# Nanobody substitutions against a Nyssaceae nucleoplasmin-like domain-containing protein

Target, a nucleoplasmin-like domain-containing protein from Nyssaceae: MVFWGMEVQPGELSVCPMIRRGAKIYITQATLGDGPTEEKCILLCAGGRLRTPPIFLCSLPAGRKDSCPLNLEIDDEVIFSVAGERSIHISGFVRE

Starting nanobody binder, numbered sequentially along the chain: EVQLVESGGGLVQAGGSLRLSCVASGINIKNDQMAWYRQPPGNERDWVATILLNVTFYADSVKGRFTVSRDNAKNTLYLQMNSLEPEDTATYYCWDEDNDIWGQGTLVTVSS

The predicted pose of the binder on its target:
């Protein structure tokens, strides 16, 4: 298992590229990045083909809940974004 | 009562443009996850675009041609449709995902 992490910027689409065939990314945590303490941020995820609507993964009300556990298994291209003013760091590991 | 009302549909030539409006009443849509869906004749309802605060997502089939936006002062969601193609012919619906409320739809017909 190898550590994996990515910072998702607010208001932008962040592409999580496919990794090698037979390997998967396991995302286990989202953590609120730096910024204004008053804003709620929402982590959204969509398939890289953009054929289906984005899915709300978690809401992080700053100062109240700064991280949430995730249980995502990714073996294809996905797109992340944050609704709000702060970034969200997503982390986990890669396993074959 | 709470409702979403779409307007701005009509007949347009291929390559043309149209702007759809979705006016909300009885609720404030400013912080809601809002979406446009479309239903082509004889087919299922397909996702078109989603907006939440400062983030927009577009279905690949409309990316670069359609733009979703919101005017909070008018409590109105918009869909600007450019470079229209016959395949865009459908009834267009707005949806407030947070409140699970659909509009009644507005028909767009694109002729070749």
């Amino acid at each position: 298992m190898v550590f994996w992490g990515m910072e998702v910027q607010p208001g932008e689409l962040s592409v999580c590229p496919m990794i090698r065939r037979g390997a998967k990314i396991y995302i286990t945590q989202a953590t609120l990045g730096d910024g204004p303490t008053e804003e709620k941020c929402i982590l959204l995820c969509a398939g890289g083909r953009l054929r289906t609507p984005p899915i709300f993964l978690c809401s992080l009300p700053a100062g109240r809940k700064d991280s949430c556990p995730l249980n995502l298994e990714i073996d294809d291209e996905v797109i992340f974004s944050v609704a709000g003013e702060r970034s969200i760091h997503i982390s986990g590991f890669v396993r074959e | 009562e709470v409702q979403l009302v779409e307007s701005g549909g009509g007949l347009v030539q291929a390559g043309g443009s149209l702007r759809l409006s979705c006016v909300a009443s009885g609720i404030n849509i400013k912080n809601d996850q809002m979406a446009w869906y479309r239903q082509p004749p004889g087919n299922e309802r397909d996702w078109v675009a989603t907006i939440l605060l400062n983030v927009t997502f577009y279905a690949d089939s409309v990316k670069g041609r359609f733009t979703v936006s919101r005017d909070n002062a008018k409590n109105t969601l918009y869909l600007q449709m450019n470079s229209l193609e016959p395949e865009d012919t459908a009834t267009y619906y707005c949806w407030d995902e947070d409140n699970d409320i659909w509009g009644q739809g507005t028909l767009v017909t694109v002729s070749s």

Every structure and outcome here reflects a computer model's view of the interface, and none was measured in a lab.

## Val55Ala and Phe57His

The first candidate changed two CDR2 residues of the binder. Val55 rested against target Ser81 and Ala83, and Phe57 lay among target Leu13, Leu44, Ala46, Pro54 and Ser81. Computationally, the binder carrying Val55Ala and Phe57His bound far less favorably than the starting design, which remained the parent sequence.

The candidate could not be placed reliably on the target. Alanine offers less nonpolar surface than valine, and histidine is more polar than phenylalanine, so either may have suited this largely hydrophobic patch poorly.

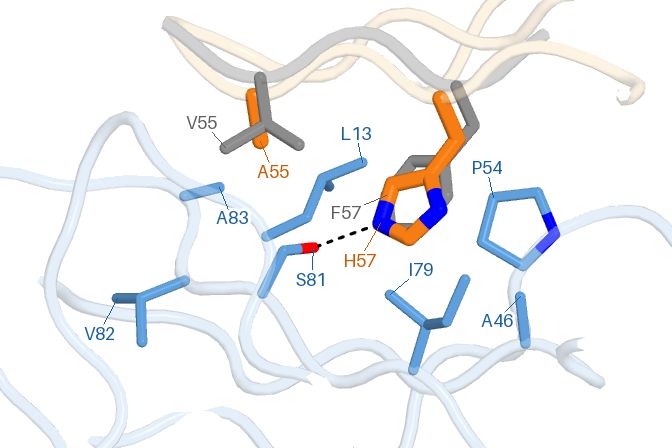
Phe57His and Val55Ala near target Leu13, Ala46, Pro54, Ser81 and Ala83, with old side chains in gray, new ones in orange and target residues in blue. The close-ups each come from a single predicted structure, whose polar contacts are dashed; the text follows the consensus of the predictions, so the two can differ.

## Asn28Thr and Thr56Val

Binder Asn28, in CDR1, had no consistent contact with the target, while Thr56, in CDR2, grazed target Leu13. Were the binder to take on Asn28Thr and Thr56Val, the predicted result would be an improvement in binding, and this candidate became the parent sequence.

Thr28 stayed clear of the target, and Val56 still only grazed Leu13. Trading a hydroxyl for a methyl may suit a neighboring leucine, but the contacts did not explain the gain.

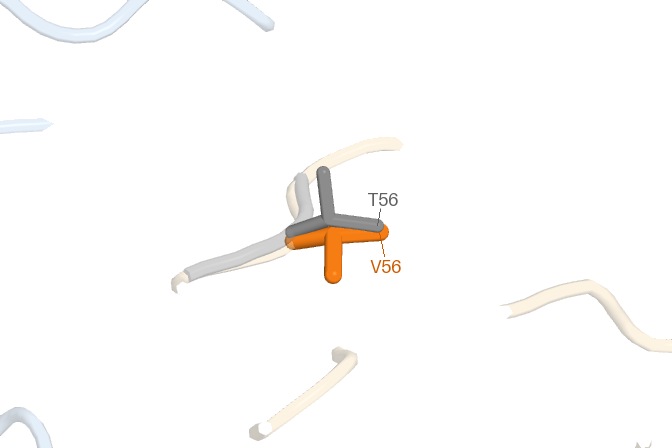
Thr56Val, with no target residue close enough to be drawn.

## Thr50Tyr and Asp100Asn

Binder Thr50, in CDR2, sat against target Pro54, and Asp100, in CDR3, made no lasting contact. Once Thr50Tyr and Asp100Asn were introduced, the modelled interaction strengthened greatly. Both were carried into the parent sequence.

Tyr50 reached target Leu44 and Pro53 as well as Pro54, while Asn100 remained off the interface. Binder Phe57 picked up target Ile79, and framework Trp47 lost Pro54. Aromatic rings stack well against proline, making the tyrosine a plausible source of the gain, although it was not tested apart from Asp100Asn.

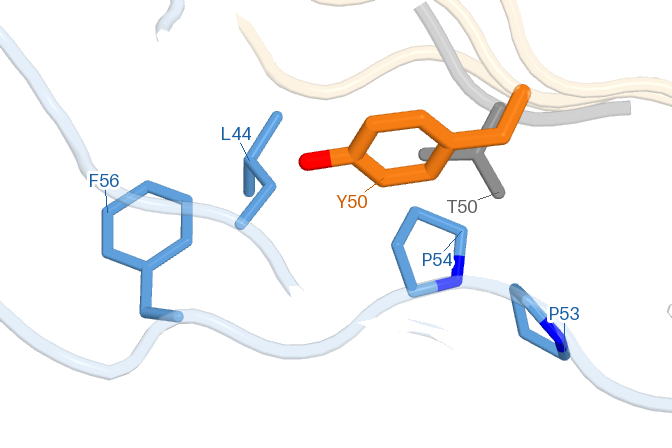
Thr50Tyr beside target Leu44, Pro53, Pro54 and Phe56.

## Asp32Asn and Glu97Gln

Neither binder Asp32, in CDR1, nor Glu97, in CDR3, touched the target consistently. Computationally, the binder carrying Asp32Asn and Glu97Gln bound more favorably than the parent sequence, and it took over that role.

The new amides also stayed off the interface, so direct contacts did not account for the result. Removing negative charge may have altered long-range electrostatics or the loops' preferred shapes.

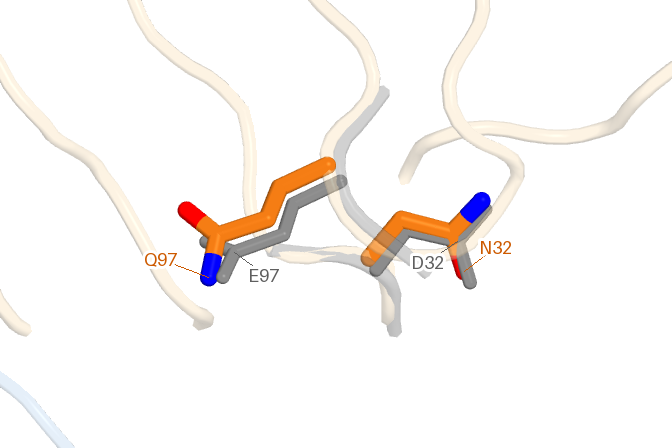
Asp32Asn and Glu97Gln, with no target residue near enough to be shown.

## Gln33Glu and Leu52Glu

In the parent sequence, CDR1 Gln33 leaned on target Phe56, and CDR2 Leu52 met target Leu44, Phe56 and Ala83. With Gln33Glu and Leu52Glu, the predicted result was a large loss of binding, and the parent sequence was kept.

No dependable binding arrangement emerged. Both substitutions brought carboxylates to a nonpolar surface, where shedding water would probably be costly.

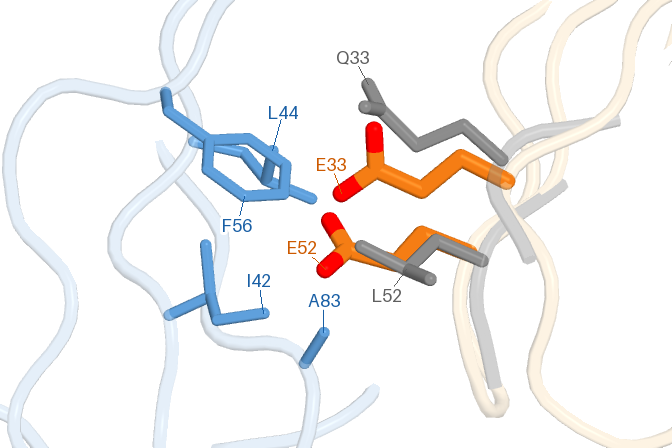
Leu52Glu and Gln33Glu laid onto the earlier design's pose, beside target Ile42, Leu44, Phe56 and Ala83.

## Tyr50Lys and Leu52Phe

Binder Tyr50 now lay against target Pro53 and Pro54, with Leu52 against target Leu44, Phe56 and Ala83. Once Tyr50Lys and Leu52Phe were introduced, the computed interaction weakened sharply, so neither was retained.

Lys50 kept Pro54 and hydrogen-bonded to its backbone, but lost Pro53. Phe52 exchanged Leu44 for target Ile42. Elsewhere on the binder, Trp47 regained Pro54, Val55 lost Leu44 and Phe57 lost Ile79. The new hydrogen bond apparently could not compensate for the disturbed packing.

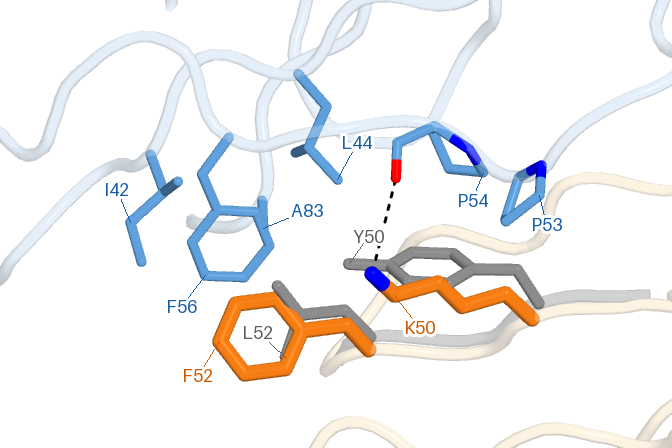
Leu52Phe and Tyr50Lys among target Ile42, Leu44, Pro53, Pro54, Phe56 and Ala83.

## Tyr50Phe and Leu52Ala

This candidate also changed binder Tyr50, on the target's proline pair, and Leu52, on target Leu44, Phe56 and Ala83. Computationally, the binder carrying Tyr50Phe and Leu52Ala bound much less favorably than the parent sequence and was set aside.

Phe50 contacted target Pro54 and Phe56, while Ala52 only brushed Leu44 and Ala83. Binder Val55 gained target Gly11, and Phe57 lost Ile79. Alanine was probably too small to fill the space leucine had occupied.

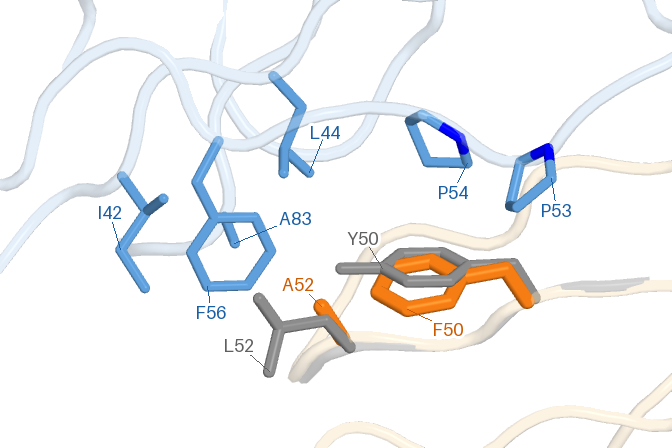
Tyr50Phe and Leu52Ala near target Ile42, Leu44, Pro53, Pro54, Phe56 and Ala83.

## Asn54His and Phe57Met

Binder Asn54, in CDR2, hydrogen-bonded to the backbone of target Gly84. Binder Phe57 nestled among target Leu13, Leu44, Ala46, Pro54, Ile79 and Ser81. Were the binder to take on Asn54His and Phe57Met, a large loss of binding would be expected, so the parent sequence stood.

His54 lacked the hydrogen bond and merely skimmed target Gly11 and Glu85. Met57 held only Leu13 and Pro54, suggesting that a flexible chain filled this site less well than a flat ring. Either loss could have driven the outcome.

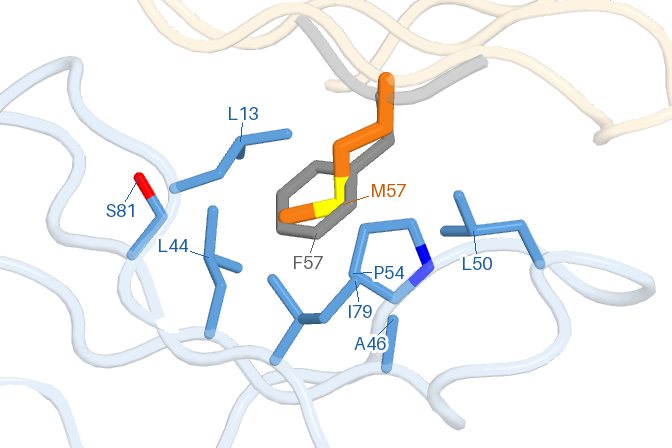
Phe57Met with target Leu13, Leu44, Ala46, Pro54, Ile79 and Ser81.

## Tyr50Phe and Leu52Tyr

Binder Tyr50 covered target Pro53 and Pro54, and Leu52 touched target Leu44, Phe56 and Ala83. Once Tyr50Phe and Leu52Tyr were introduced, the predicted interaction persisted at about the same strength. The parent sequence was left unchanged.

Phe50 kept both prolines and reached Leu44, while Tyr52 met target Ile42, Phe56 and Ala83. Binder Val55 and Phe57 both lost Leu44. The hydroxyl of Tyr50 thus seemed dispensable. This candidate differed from the Tyr50Phe and Leu52Ala one only at position 52, where tyrosine was clearly favored over alanine, probably for its bulk.

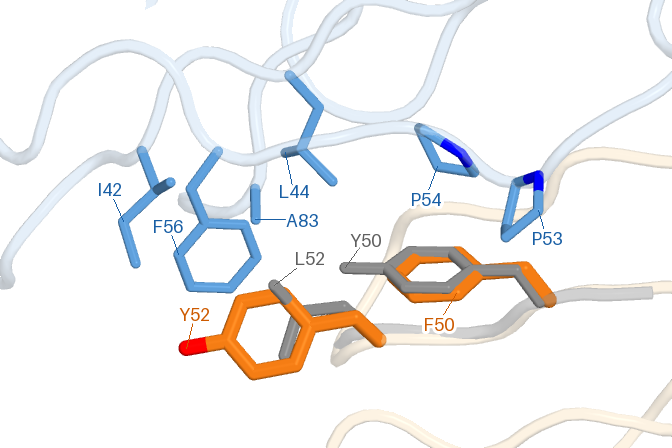
Tyr50Phe and Leu52Tyr next to target Ile42, Leu44, Pro53, Pro54, Phe56 and Ala83.

## Tyr50Trp and Tyr58Phe

Here binder Tyr50, against target Pro53 and Pro54, was changed along with CDR2 Tyr58, which lightly touched target Leu50. Computationally, the binder carrying Tyr50Trp and Tyr58Phe bound comparably to the parent sequence and did not replace it.

Trp50 spanned target Leu44, Pro53, Pro54 and Phe56, and Phe58 remained marginal at Leu50. The site seemed to accommodate a larger ring, though the wider contact brought no evident benefit.

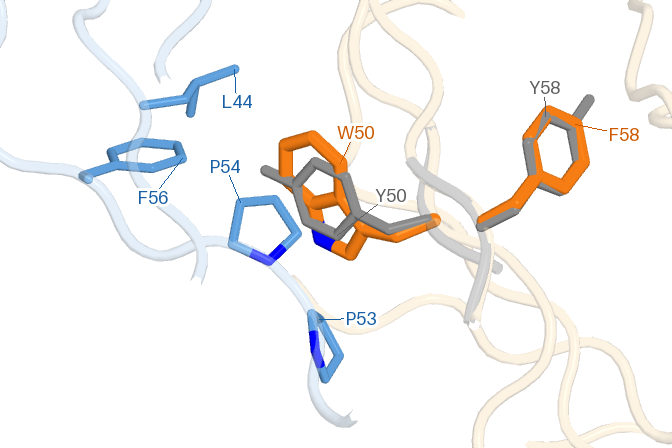
Tyr50Trp and Tyr58Phe, with target Leu44, Pro53, Pro54 and Phe56 drawn.

## Tyr50Ile and Asn54Leu

Binder Tyr50 rested on the target's prolines, and Asn54 bonded to the backbone of target Gly84. With Tyr50Ile and Asn54Leu, the modelled result was a steep drop in binding, and both were discarded.

The binder had no well-defined position on the target. Isoleucine lacks a flat ring face and leucine's side chain cannot hydrogen-bond, so hydrophobicity alone was apparently insufficient at one or both positions.

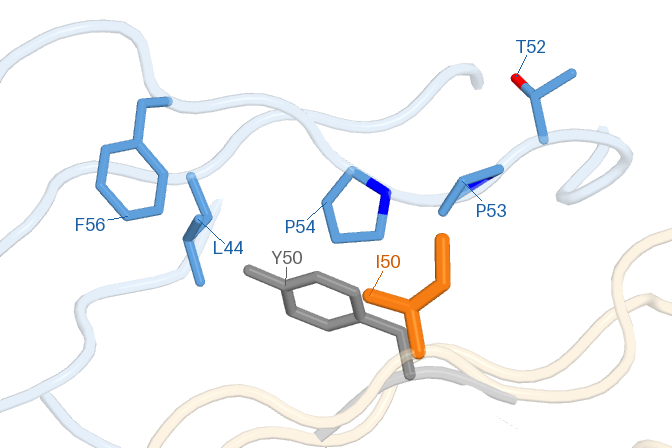
Tyr50Ile laid onto the earlier design's pose, near target Leu44, Thr52, Pro53, Pro54 and Phe56.

## Asn54Thr and Phe57Ala

This candidate altered binder Asn54, the partner of target Gly84, and Phe57, which lay between target Leu13, Pro54 and the neighboring strands. Once Asn54Thr and Phe57Ala were introduced, the predicted interaction became far weaker, and the parent sequence was retained.

The modelled complex was too uncertain for contacts to be read. Alanine would leave most of the ring's space empty, and threonine may be too short to reach Gly84.

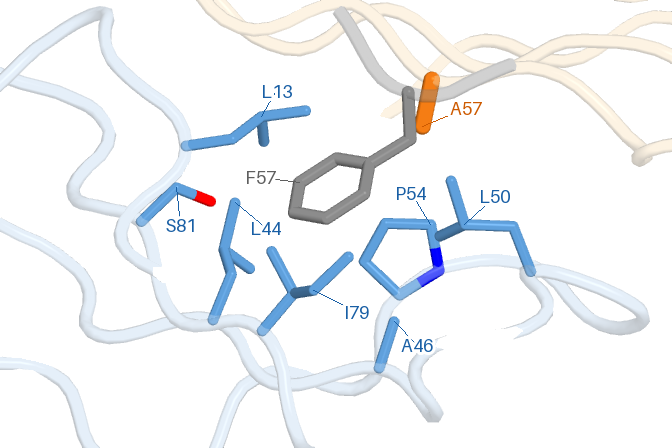
Phe57Ala amid target Leu13, Leu44, Ala46, Pro54, Ile79 and Ser81.

## Tyr50Asn and Phe57Leu

Binder Tyr50 and Phe57 both bordered target Pro54, the former extending to Pro53 and the latter to residues including Leu13, Ala46 and Ile79. Computationally, the binder carrying Tyr50Asn and Phe57Leu bound far less favorably than the parent sequence and was dropped.

No trustworthy placement was found. Removing both rings probably left Pro54 and its surroundings poorly covered, even though leucine is nonpolar.

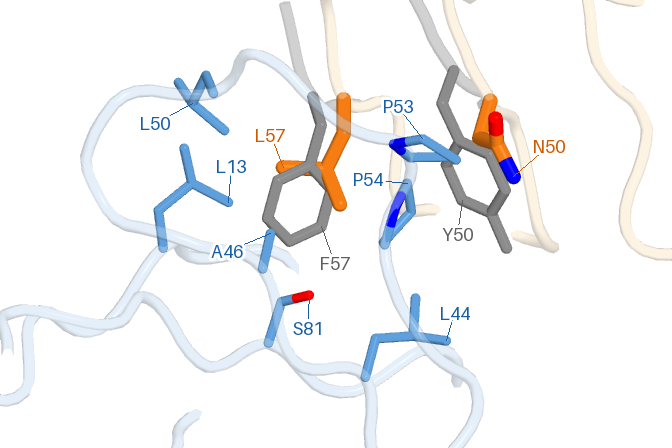
Phe57Leu and Tyr50Asn around target Leu13, Leu44, Ala46, Pro53, Pro54 and Ser81.

## Gln33Thr and Tyr50Val

Binder Gln33 touched target Phe56, and Tyr50 touched target Pro53 and Pro54. Were the binder to take on Gln33Thr and Tyr50Val, the predicted result would be a large loss of binding, so the parent sequence stayed.

Thr33 kept Phe56, but Val50 reached only Pro54. Binder Trp47 gained Pro54 and a hydrogen bond to the backbone of target Arg51. Binder Val55 exchanged target Leu44 for Gly11, and Phe57 lost Ile79. As with the original threonine, a short side chain at position 50 coincided with the absence of the Ile79 contact, hinting that a ring there helped seat the loop.

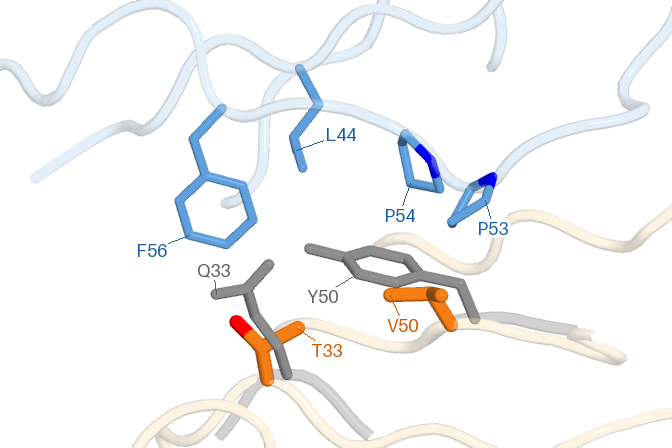
Tyr50Val and Gln33Thr by target Leu44, Pro53, Pro54 and Phe56.

## Gln33Val and Leu53Trp

Binder Gln33 lay against target Phe56, and CDR2 Leu53 against target Ala83. Once Gln33Val and Leu53Trp were introduced, the computed interaction weakened greatly, and neither was carried forward.

The binder could not be positioned with any certainty. Tryptophan may have been too bulky beside Ala83, or valine may have fitted poorly at Phe56, but there were no contacts to distinguish these explanations.

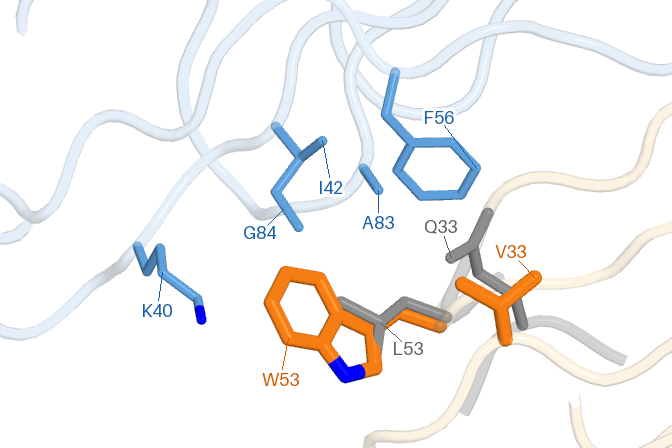
Leu53Trp and Gln33Val near target Lys40, Ile42, Phe56, Ala83 and Gly84.

## Tyr50Glu and Tyr58Thr

Binder Tyr50 sat on target Pro53 and Pro54, while Tyr58 brushed target Leu50. Computationally, the binder carrying Tyr50Glu and Tyr58Thr bound much less favorably than the parent sequence, which was kept.

Glu50 held only Pro54, and Thr58 still skimmed Leu50. Binder Trp47 gained Pro54 but lost Leu50, Val55 gained target Gly11, and Phe57 again lost target Ile79. A carboxylate was probably a poor replacement for a ring against proline.

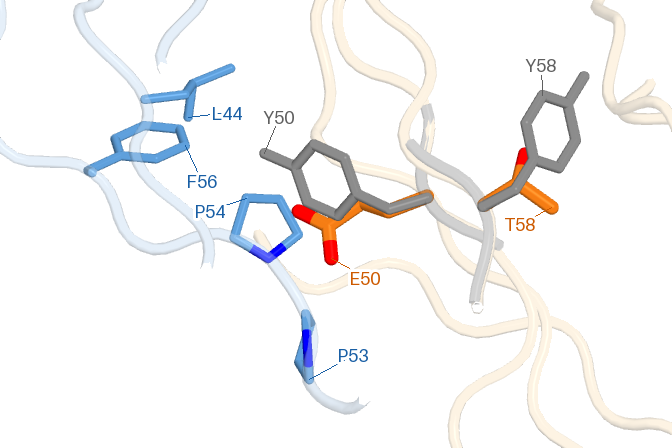
Tyr50Glu and Tyr58Thr, with target Leu44, Pro53, Pro54 and Phe56 shown.

## What the predictions favor against this target

The best design was the fourth candidate, which accumulated Asn28Thr, Asp32Asn, Thr50Tyr, Thr56Val, Glu97Gln and Asp100Asn. It had a confidently modelled interface and was predicted to bind far better than the starting design.

Final sequence: EVQLVESGGGLVQAGGSLRLSCVASGITIKNNQMAWYRQPPGNERDWVAYILLNVVFYADSVKGRFTVSRDNAKNTLYLQMNSLEPEDTATYYCWDQDNNIWGQGTLVTVSS

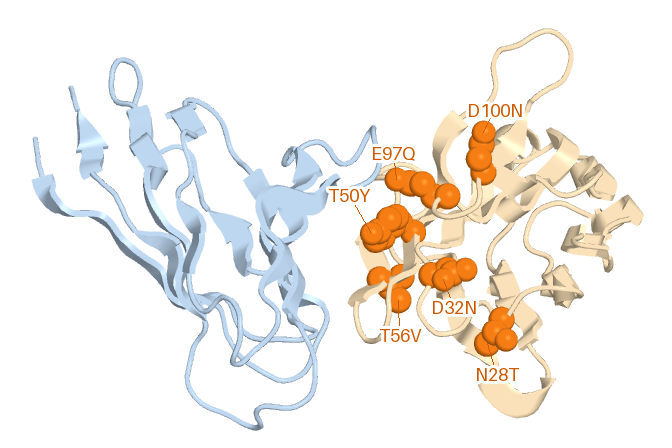
The whole final complex, with the target in pale blue, the binder in pale orange and the side chains that differ from the start as orange spheres.

The predictions favored a binder whose CDR2 covered the target's largely nonpolar strands and the adjoining Pro53 and Pro54. At binder position 50, they favored an aromatic ring on those prolines: candidates with tyrosine, phenylalanine or tryptophan could all reach the top level. Position 52 suited a sizeable side chain, leucine or tyrosine, against target Phe56 and Ala83. Position 57 appeared to need phenylalanine among target Leu13, Leu44, Ala46, Pro54, Ile79 and Ser81, and position 54 asparagine for the Gly84 backbone. Substitutions always came in pairs, so most of these preferences remained inferences.

Around this core, binder Gln33 met target Phe56, Leu53 and Val55 met target Ala83, and framework Trp47 lay along the target loop from Leu50 to Pro53. Binder Asp60 made a backbone-to-backbone hydrogen bond with target Leu50. Away from the interface, the favored candidates carried amides in place of acids at binder positions 32, 97 and 100, for reasons the contacts did not reveal.

The predictions argued against charge at binder positions 33, 50 and 52, non-aromatic residues at 50, shrinking 52 or 55, replacing Asn54 or Phe57, and possibly added bulk at 53.